Reading a nanobody interface one mutation at a time

A lone histidine, the only one in the target, sits on a helix at a site that also offers leucines, arginines and glutamines. The target is an HTH luxR-type domain-containing protein from Nocardioides, possibly just one domain of it, and the binder is a nanobody. All structures and changes in binding described here came from computer prediction, and none was measured in a lab.

Target sequence: MLELTYAAACRLGALGRRERQVLRLIALGQSESSVAAHLGLSAETASSLCAEVFRALGLTPTAYLDRRLLAVLTLRQADQLVQSAKDLGNSSRSRPVGGRCDASG

Starting nanobody: EVQLQESGGGLVQAGGSLRLSCAASGRTSSIVTIGWFRQAPGKEREFVAEIMMKIGSTYYADSVKGRFTISRDNAKNTVYLQMNSLKPEDTAVYYCAASLAGDSDDDYWGQGTQVTVSS

Predicted complex (target, then binder):
């Protein structure tokens, strides 16, 4: 589970601006219809965009981890990645994932 | 249909502060988010911060968390970026950008304001 949301957090940089907005609204508990209303989208576009966001992050909801919880955990994991990167003098704190998030280039 | 004008840039010493403004005009009721991006010489434009205008949610790039604060004044259709504890690596042209309601993926961009942080 933590590895799944860690991988999704690493992929956040690849999301477009609208996709990130969708993810944040879902994390706040908004339905697809509420996402449509907040972003001024048709229901069809909102539904498609919500599905595309989770596909792009590699996230599949389960009985215990719905879209909202996956979005919350992914965004929280992204914040944790920021904090870990600030610890320059302690190599043991950077080892858990081998730096895959920084391997975009 | 939407025009954005940045202001508040300038030259400042490391450790100093600046406040940028992004004033929106035109079809401002259609704006759902306003964000800040920056581009340093020879680098790609990078995300800095964003605010969702209806609910007030804010998001920050890792490099500016704890130092920068984005806020809004909906009565003035203006978004502010308070930049504290500035570092030479914050030197860039800062742009504001708006996302509008609708199925279009169009963004509207300001012309940019230069921020230079000297050591």
């Amino acid at each position: 589970m933590l590895e799944l949301t860690y991988a999704a957090a690493c992929r956040l940089g690849a999301l477009g601006r609208r996709e990130r907005q969708v993810l944040r609204l879902i994390a706040l508990g908004q339905s697809e219809s509420s996402v449509a209303a907040h972003l001024g989208l048709s229901a069809e576009t909102a539904s498609s965009l919500c599905a595309e966001v989770f596909r792009a992050l590699g996230l599949t909801p389960t009985a215990y981890l719905d879209r909202r919880l996956l979005a919350v955990l992914t965004l929280r994991q992204a914040d944790q990645l920021v904090q870990s990167a600030k610890d320059l003098g302690n190599s043991s704190r950077s080892r858990p994932v081998g730096g895959r998030c920084d391997a975009s280039g | 249909e939407v025009q954005l004008q940045e202001s508040g840039g300038g030259l400042v010493q490391a450790g100093g502060s600046l406040r940028l403004s992004c004033a929106a005009s035109g079809r401002t009721s259609s704006i759902v988010t306003i964000g800040w991006f920056r581009q340093a010489p020879g680098k790609e434009r990078e995300f800095v911060a964003e605010i969702m205008m209806k609910i007030g949610s804010t998001y920050y790039a890792d490099s500016v968390k704890g130092r920068f604060t984005i806020s809004r004044d909906n009565a003035k259709n203006t978004v502010y970026l308070q930049m504290n504890s500035l570092k030479p690596e914050d030197t860039a042209v800062y742009y504001c950008a708006a996302s509008l309601a609708g199925d279009s993926d169009d963004d509207y961009w300001g012309q940019g304001t230069q921020v230079t942080v000297s050591s």

Residues are numbered sequentially along each chain, without an antibody numbering scheme. The starting design could not be placed on the target with confidence. Each candidate was made from the running best and compared with it, and every mutation was in the binder.

The first candidate, Met52Phe in CDR2, was predicted to boost binding greatly. The nanobody now had a well-defined pose, with Phe52 resting against the target's Gln21, Leu25, His38 and Leu39. A flat, rigid ring probably suited this partly hydrophobic patch better than a flexible methionine. This became the running best.

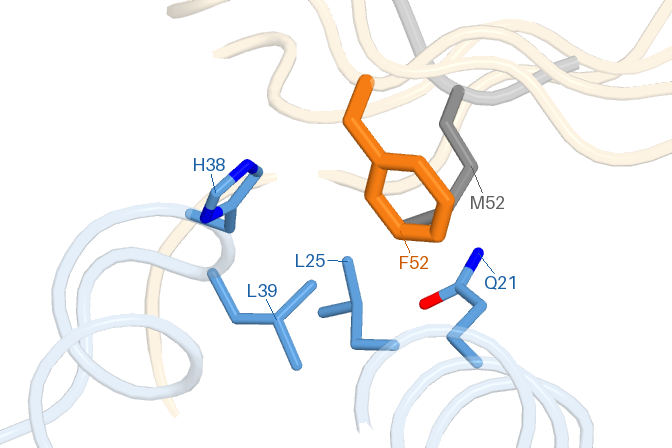
Met52Phe beside target Gln21, Leu25, His38 and Leu39, with the old side chain in gray, the new one in orange and target residues in blue. Only one of the repeated predictions is pictured each time, with dashes for its possible hydrogen bonds; the text goes by what most predictions agree on, which may be fewer bonds.

Phe52Leu underperformed badly in silico. Leucine kept contact with the target's Leu25 and His38 but no longer reached Gln21 or Leu39. Elsewhere, the binder's Tyr59 left target Leu75, and new hydrogen bonds from binder Asp103 to target Ser42 evidently did not compensate. Hydrophobicity alone seemed insufficient at position 52, and phenylalanine stayed.

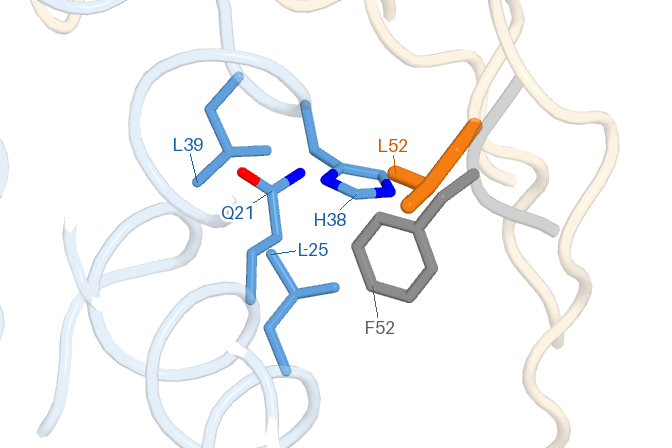
Phe52Leu with target Gln21, Leu25, His38 and Leu39.

For Gly35Trp, in CDR1, the predicted effect was strongly negative. Glycine had only grazed the target's Arg17. Tryptophan lay against it, but the pose moved: binder Phe37 lost Arg17, and Phe52 gave up target His38 and Leu39 for Arg24. The indole was probably too bulky for the original arrangement, and it was dropped.

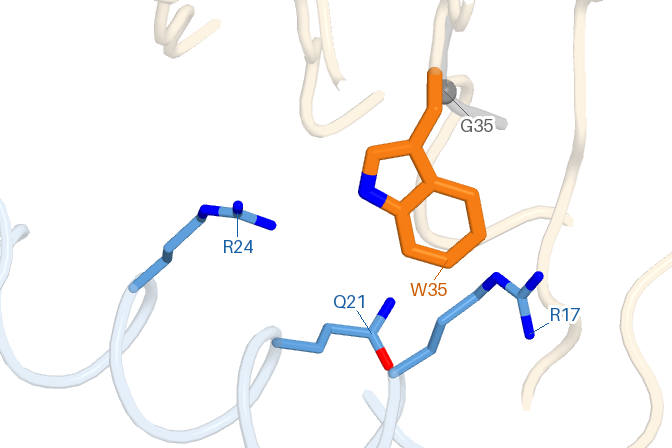
Gly35Trp with target Arg17, Gln21 and Arg24.

Lys54Arg, in CDR2, was predicted to improve binding. Lysine had brushed the target's Ala37, and arginine brushed His38 and Gly40 as well. It kept the positive charge while offering a broader, flat end group, though such faint contacts do not really explain the gain. The running best now carried Met52Phe + Lys54Arg.

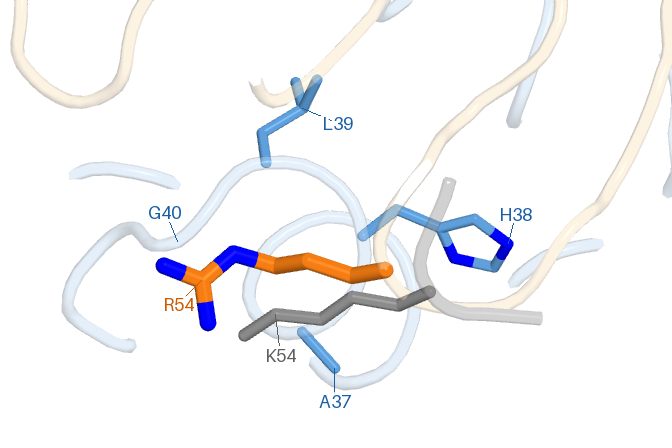
Lys54Arg with target Ala37, His38, Leu39 and Gly40.

Phe52Met, which restored the starting residue, was expected to give a much weaker binder. Without the ring against target Gln21, Leu25, His38 and Leu39, the pose became uncertain again. Arg54 apparently could not hold the interface without Phe52, so the reversion was discarded.

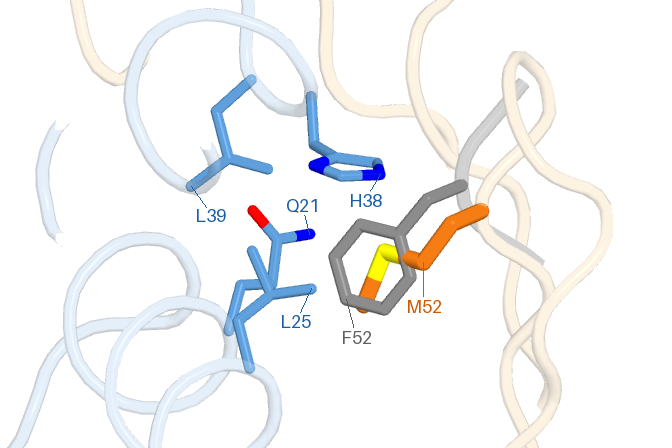
Phe52Met with target Gln21, Leu25, His38 and Leu39.

Ser57Ala, also in CDR2, was predicted to impair binding severely. Serine had formed a hydrogen bond with the target's His38, whereas alanine, lacking the hydroxyl, only skimmed Leu28. The binder moved, Phe52 lost target His38 and Leu39, and the salt bridge from binder Glu46 to target Lys86 broke, although Lys65 found a new one with target Asp79. The small hydroxyl likely helped keep the loop in register, and serine was retained.

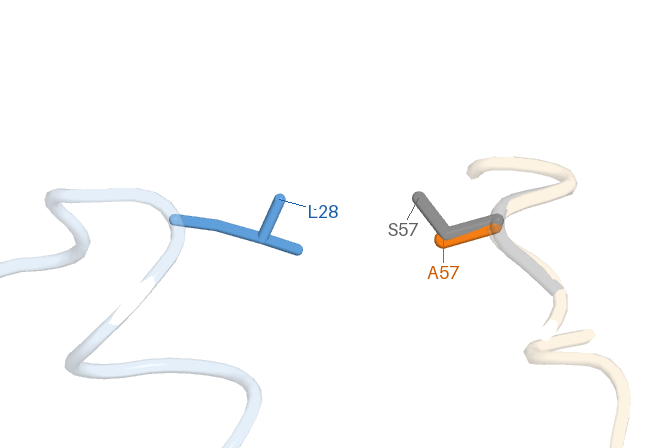
Ser57Ala with target Leu28, the old binder superimposed on the new pose.

With Phe52Gln, the candidate underperformed by a wide margin in silico. No reliable pose remained once the ring's contacts with target Gln21, Leu25, His38 and Leu39 were removed. A flexible, polar amide was presumably a poor cover for the leucines, and the running best was unchanged.

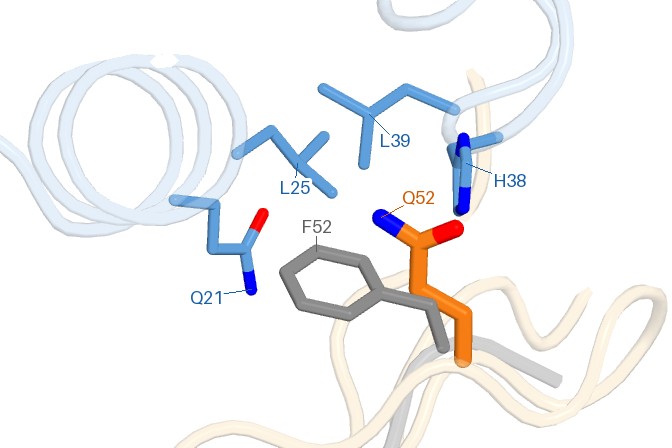
Phe52Gln superimposed on the earlier design's pose, with target Gln21, Leu25, His38 and Leu39.

Glu50Gln, in CDR2, had a large negative predicted effect. Glutamate had formed salt bridges with the target's Arg17 and Arg24, while lying against Gln21 and hydrogen bonding to it. The glutamine variant could not be docked with confidence. Because glutamine has nearly the same shape and can still form hydrogen bonds, the missing negative charge was the likely cause. Glutamate stayed.

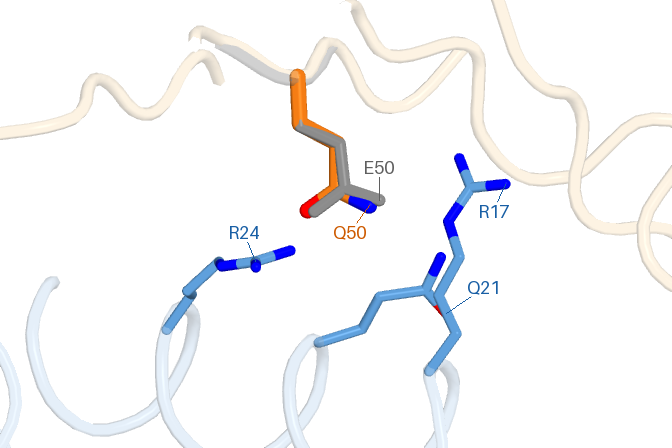
Glu50Gln superimposed on the earlier design's pose, with target Arg17, Gln21 and Arg24.

Tyr59Lys was predicted to diminish binding sharply. This CDR2 tyrosine had spread across the target's Arg24, Leu28 and Leu75. Lysine kept Arg24 and made a salt bridge with Asp79, but lost the leucines. In the altered pose, binder Phe52 also came away from target Gln21 and His38. A new ion pair seemed a poor trade for a broad aromatic surface, and the mutation was set aside.

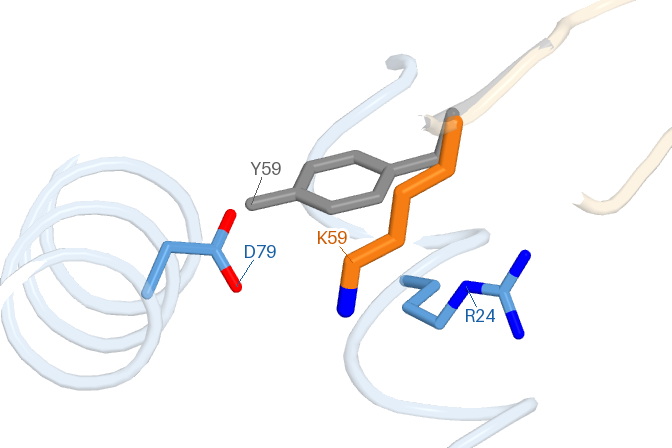
Tyr59Lys with target Arg24 and Asp79, the old binder superimposed on the new pose.

Phe52Leu came up again, now alongside Arg54, and was expected to make a far weaker binder. Where phenylalanine had covered target Gln21, Leu25, His38 and Leu39, leucine this time yielded no dependable pose at all. Its poor showing in both backgrounds suggested a need for the ring's size and shape. Phe52 remained.

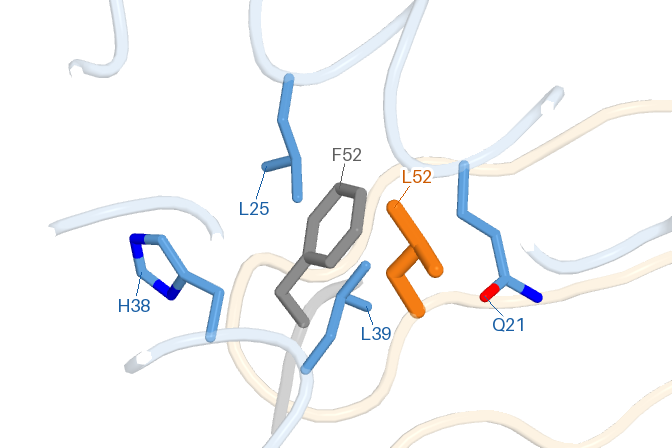
Phe52Leu in the Arg54 background, with target Gln21, Leu25, His38 and Leu39.

In CDR3, Ser99His was predicted to impair binding heavily. Serine had hydrogen bonded to the target's Gln21, while histidine made only glancing contact with Arg17, Arg18 and Gln21. The backbone of neighbouring binder Leu100 also lost its hydrogen bond to target Arg18. The larger imidazole probably could not reproduce serine's close geometry, so it was not kept.

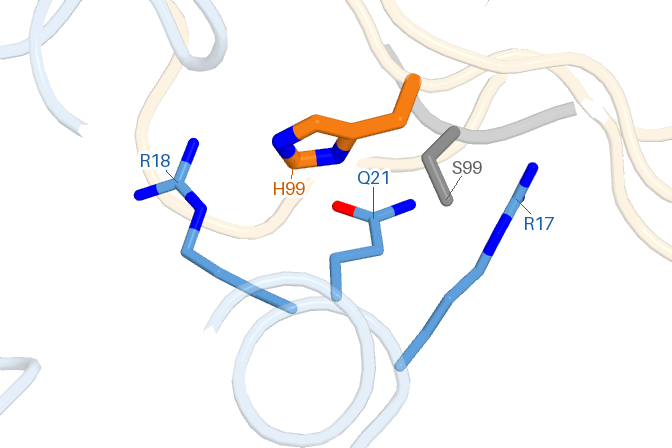
Ser99His with target Arg17, Arg18 and Gln21.

The predicted effect of Asp107Leu, further along CDR3, was steeply negative. Aspartate had both lain against the target's Arg17 and formed a salt bridge with it. Leucine preserved only the packing. The nanobody repositioned, with Phe37 leaving target Arg17 and Phe52 exchanging target Gln21 and Leu39 for Leu28. The charge pair had likely anchored this part of the interface, and aspartate stayed.

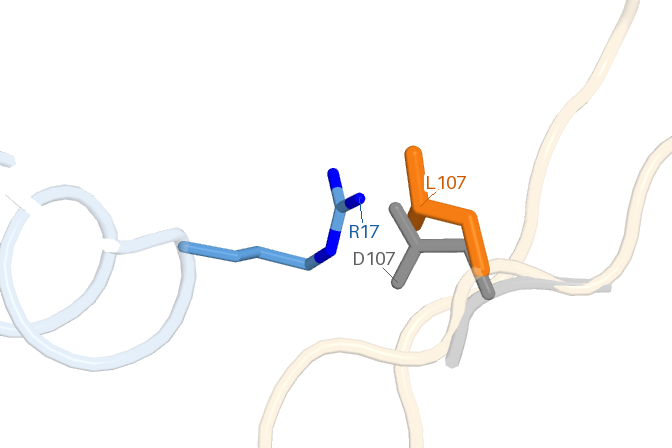
Asp107Leu with target Arg17, the old binder superimposed on the new pose.

Ala97Tyr, at the start of CDR3, left predicted binding essentially unchanged. Alanine's backbone had hydrogen bonded to the target's Arg17. Tyrosine packed against that arginine instead, and binder Trp109 joined it. One kind of contact may simply have offset the other. With no advantage, the mutation was not carried forward.

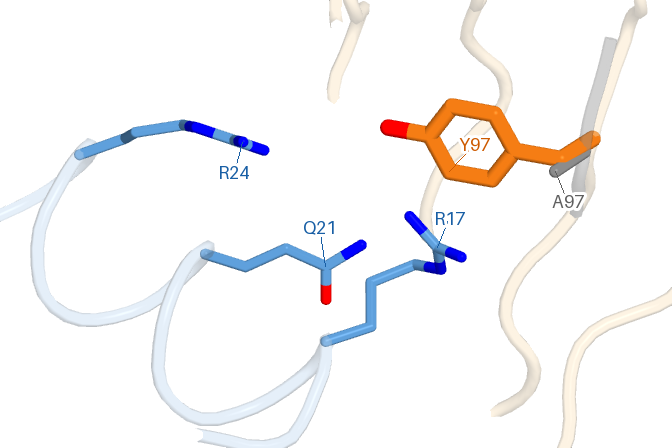
Ala97Tyr with target Arg17, Gln21 and Arg24.

Glu50Leu fell far short of the running best in silico. Leucine could supply neither the salt bridges to target Arg17 and Arg24 nor the hydrogen bond to Gln21, and no trustworthy pose emerged. Since a polar and a hydrophobic neutral replacement had fared alike, charge again seemed the best explanation, and Glu50 was kept.

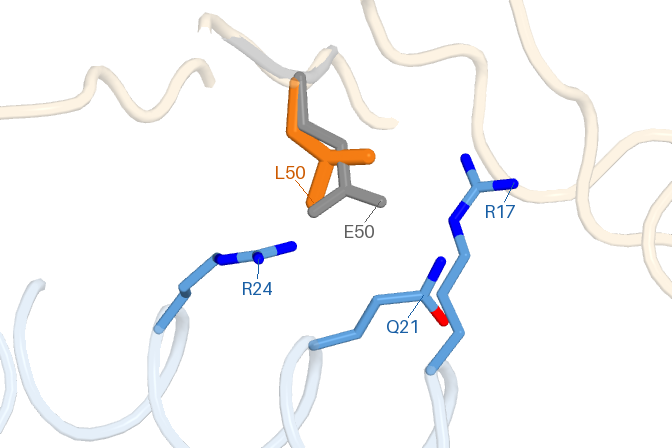
Glu50Leu superimposed on the earlier design's pose, with target Arg17, Gln21 and Arg24.

Ala101Trp, in CDR3, outperformed the running best in silico. Alanine had hardly reached the target's Leu39. Tryptophan nestled against Arg18, Val22, Leu39, Leu41 and Leu49, hydrogen bonded to Gln21, and used its backbone to bond to Arg18. Binder Arg54 also settled onto target His38 and Leu39, although the backbones of Ala97 and Leu100 lost their hydrogen bonds to target Arg17 and Arg18, respectively. The indole seemed to fill a largely hydrophobic space that alanine had left vacant, and it joined the running best.

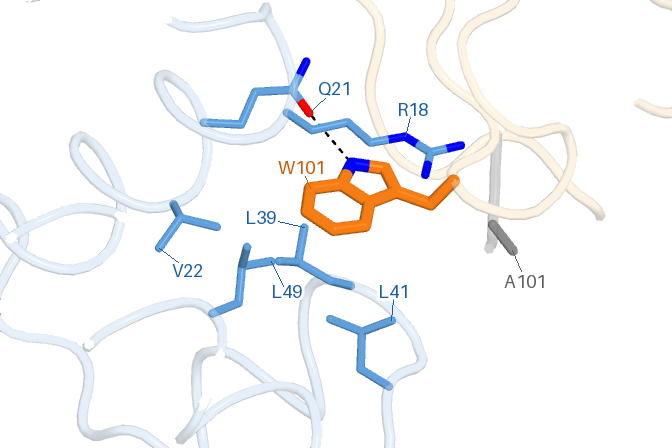
Ala101Trp with target Arg18, Gln21, Val22, Leu39, Leu41 and Leu49.

Ala98Ser, also in CDR3, was about neutral in silico. Both residues sat at the very edge of contact with the target's Arg17, and the added hydroxyl apparently found no partner on the target. Alanine was retained.

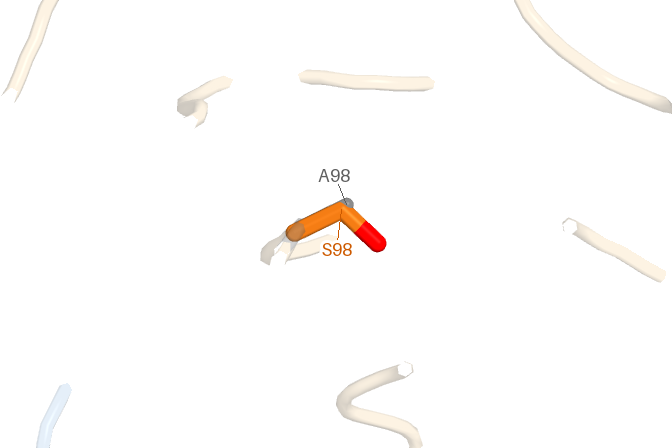
Ala98Ser, with no target residue near enough to be drawn.

The best design overall carried Met52Phe + Lys54Arg + Ala101Trp. It had a confidently modelled interface and was expected to be a much stronger binder than the start.

Final nanobody: EVQLQESGGGLVQAGGSLRLSCAASGRTSSIVTIGWFRQAPGKEREFVAEIFMRIGSTYYADSVKGRFTISRDNAKNTVYLQMNSLKPEDTAVYYCAASLWGDSDDDYWGQGTQVTVSS

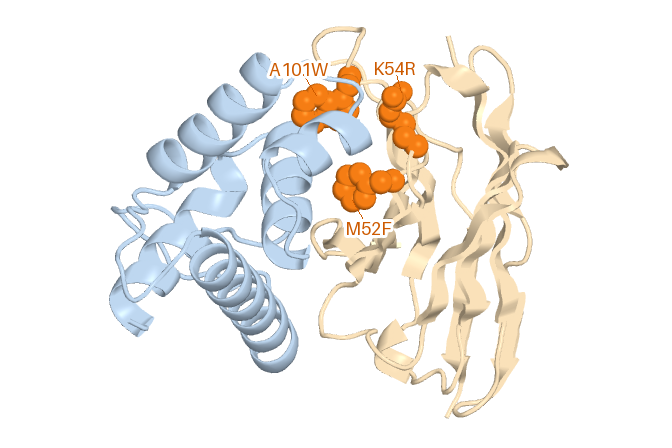
The final complex, with the target in pale blue, the binder in pale orange and the side chains that differ from the start as orange spheres.

For this target, the predictions favored aromatic side chains on the hydrophobic patches. Binder Phe52 covered target Gln21, Leu25, His38 and Leu39, Tyr59 spanned Arg24, Leu28 and Leu75, and Trp101 occupied the space by Val22, Leu39, Leu41 and Leu49. They also favored acids facing the target's arginines, with Glu50 paired to Arg24 in the final model and Asp107 to Arg17. Small hydroxyl side chains suited binder positions 57 and 99, hydrogen bonding to target His38 and Gln21 respectively, and arginine was preferred to lysine at 54. Positions 97 and 98 tolerated the one substitution each received.

The predictions argued against replacing the rings at 52 or 59 with chains, neutralizing either acid, removing either serine hydroxyl, or putting tryptophan at 35. Added bulk was favored where a hydrophobic space awaited it, while new contacts that came with Phe52 slipping off its patch consistently went with weaker predicted binding.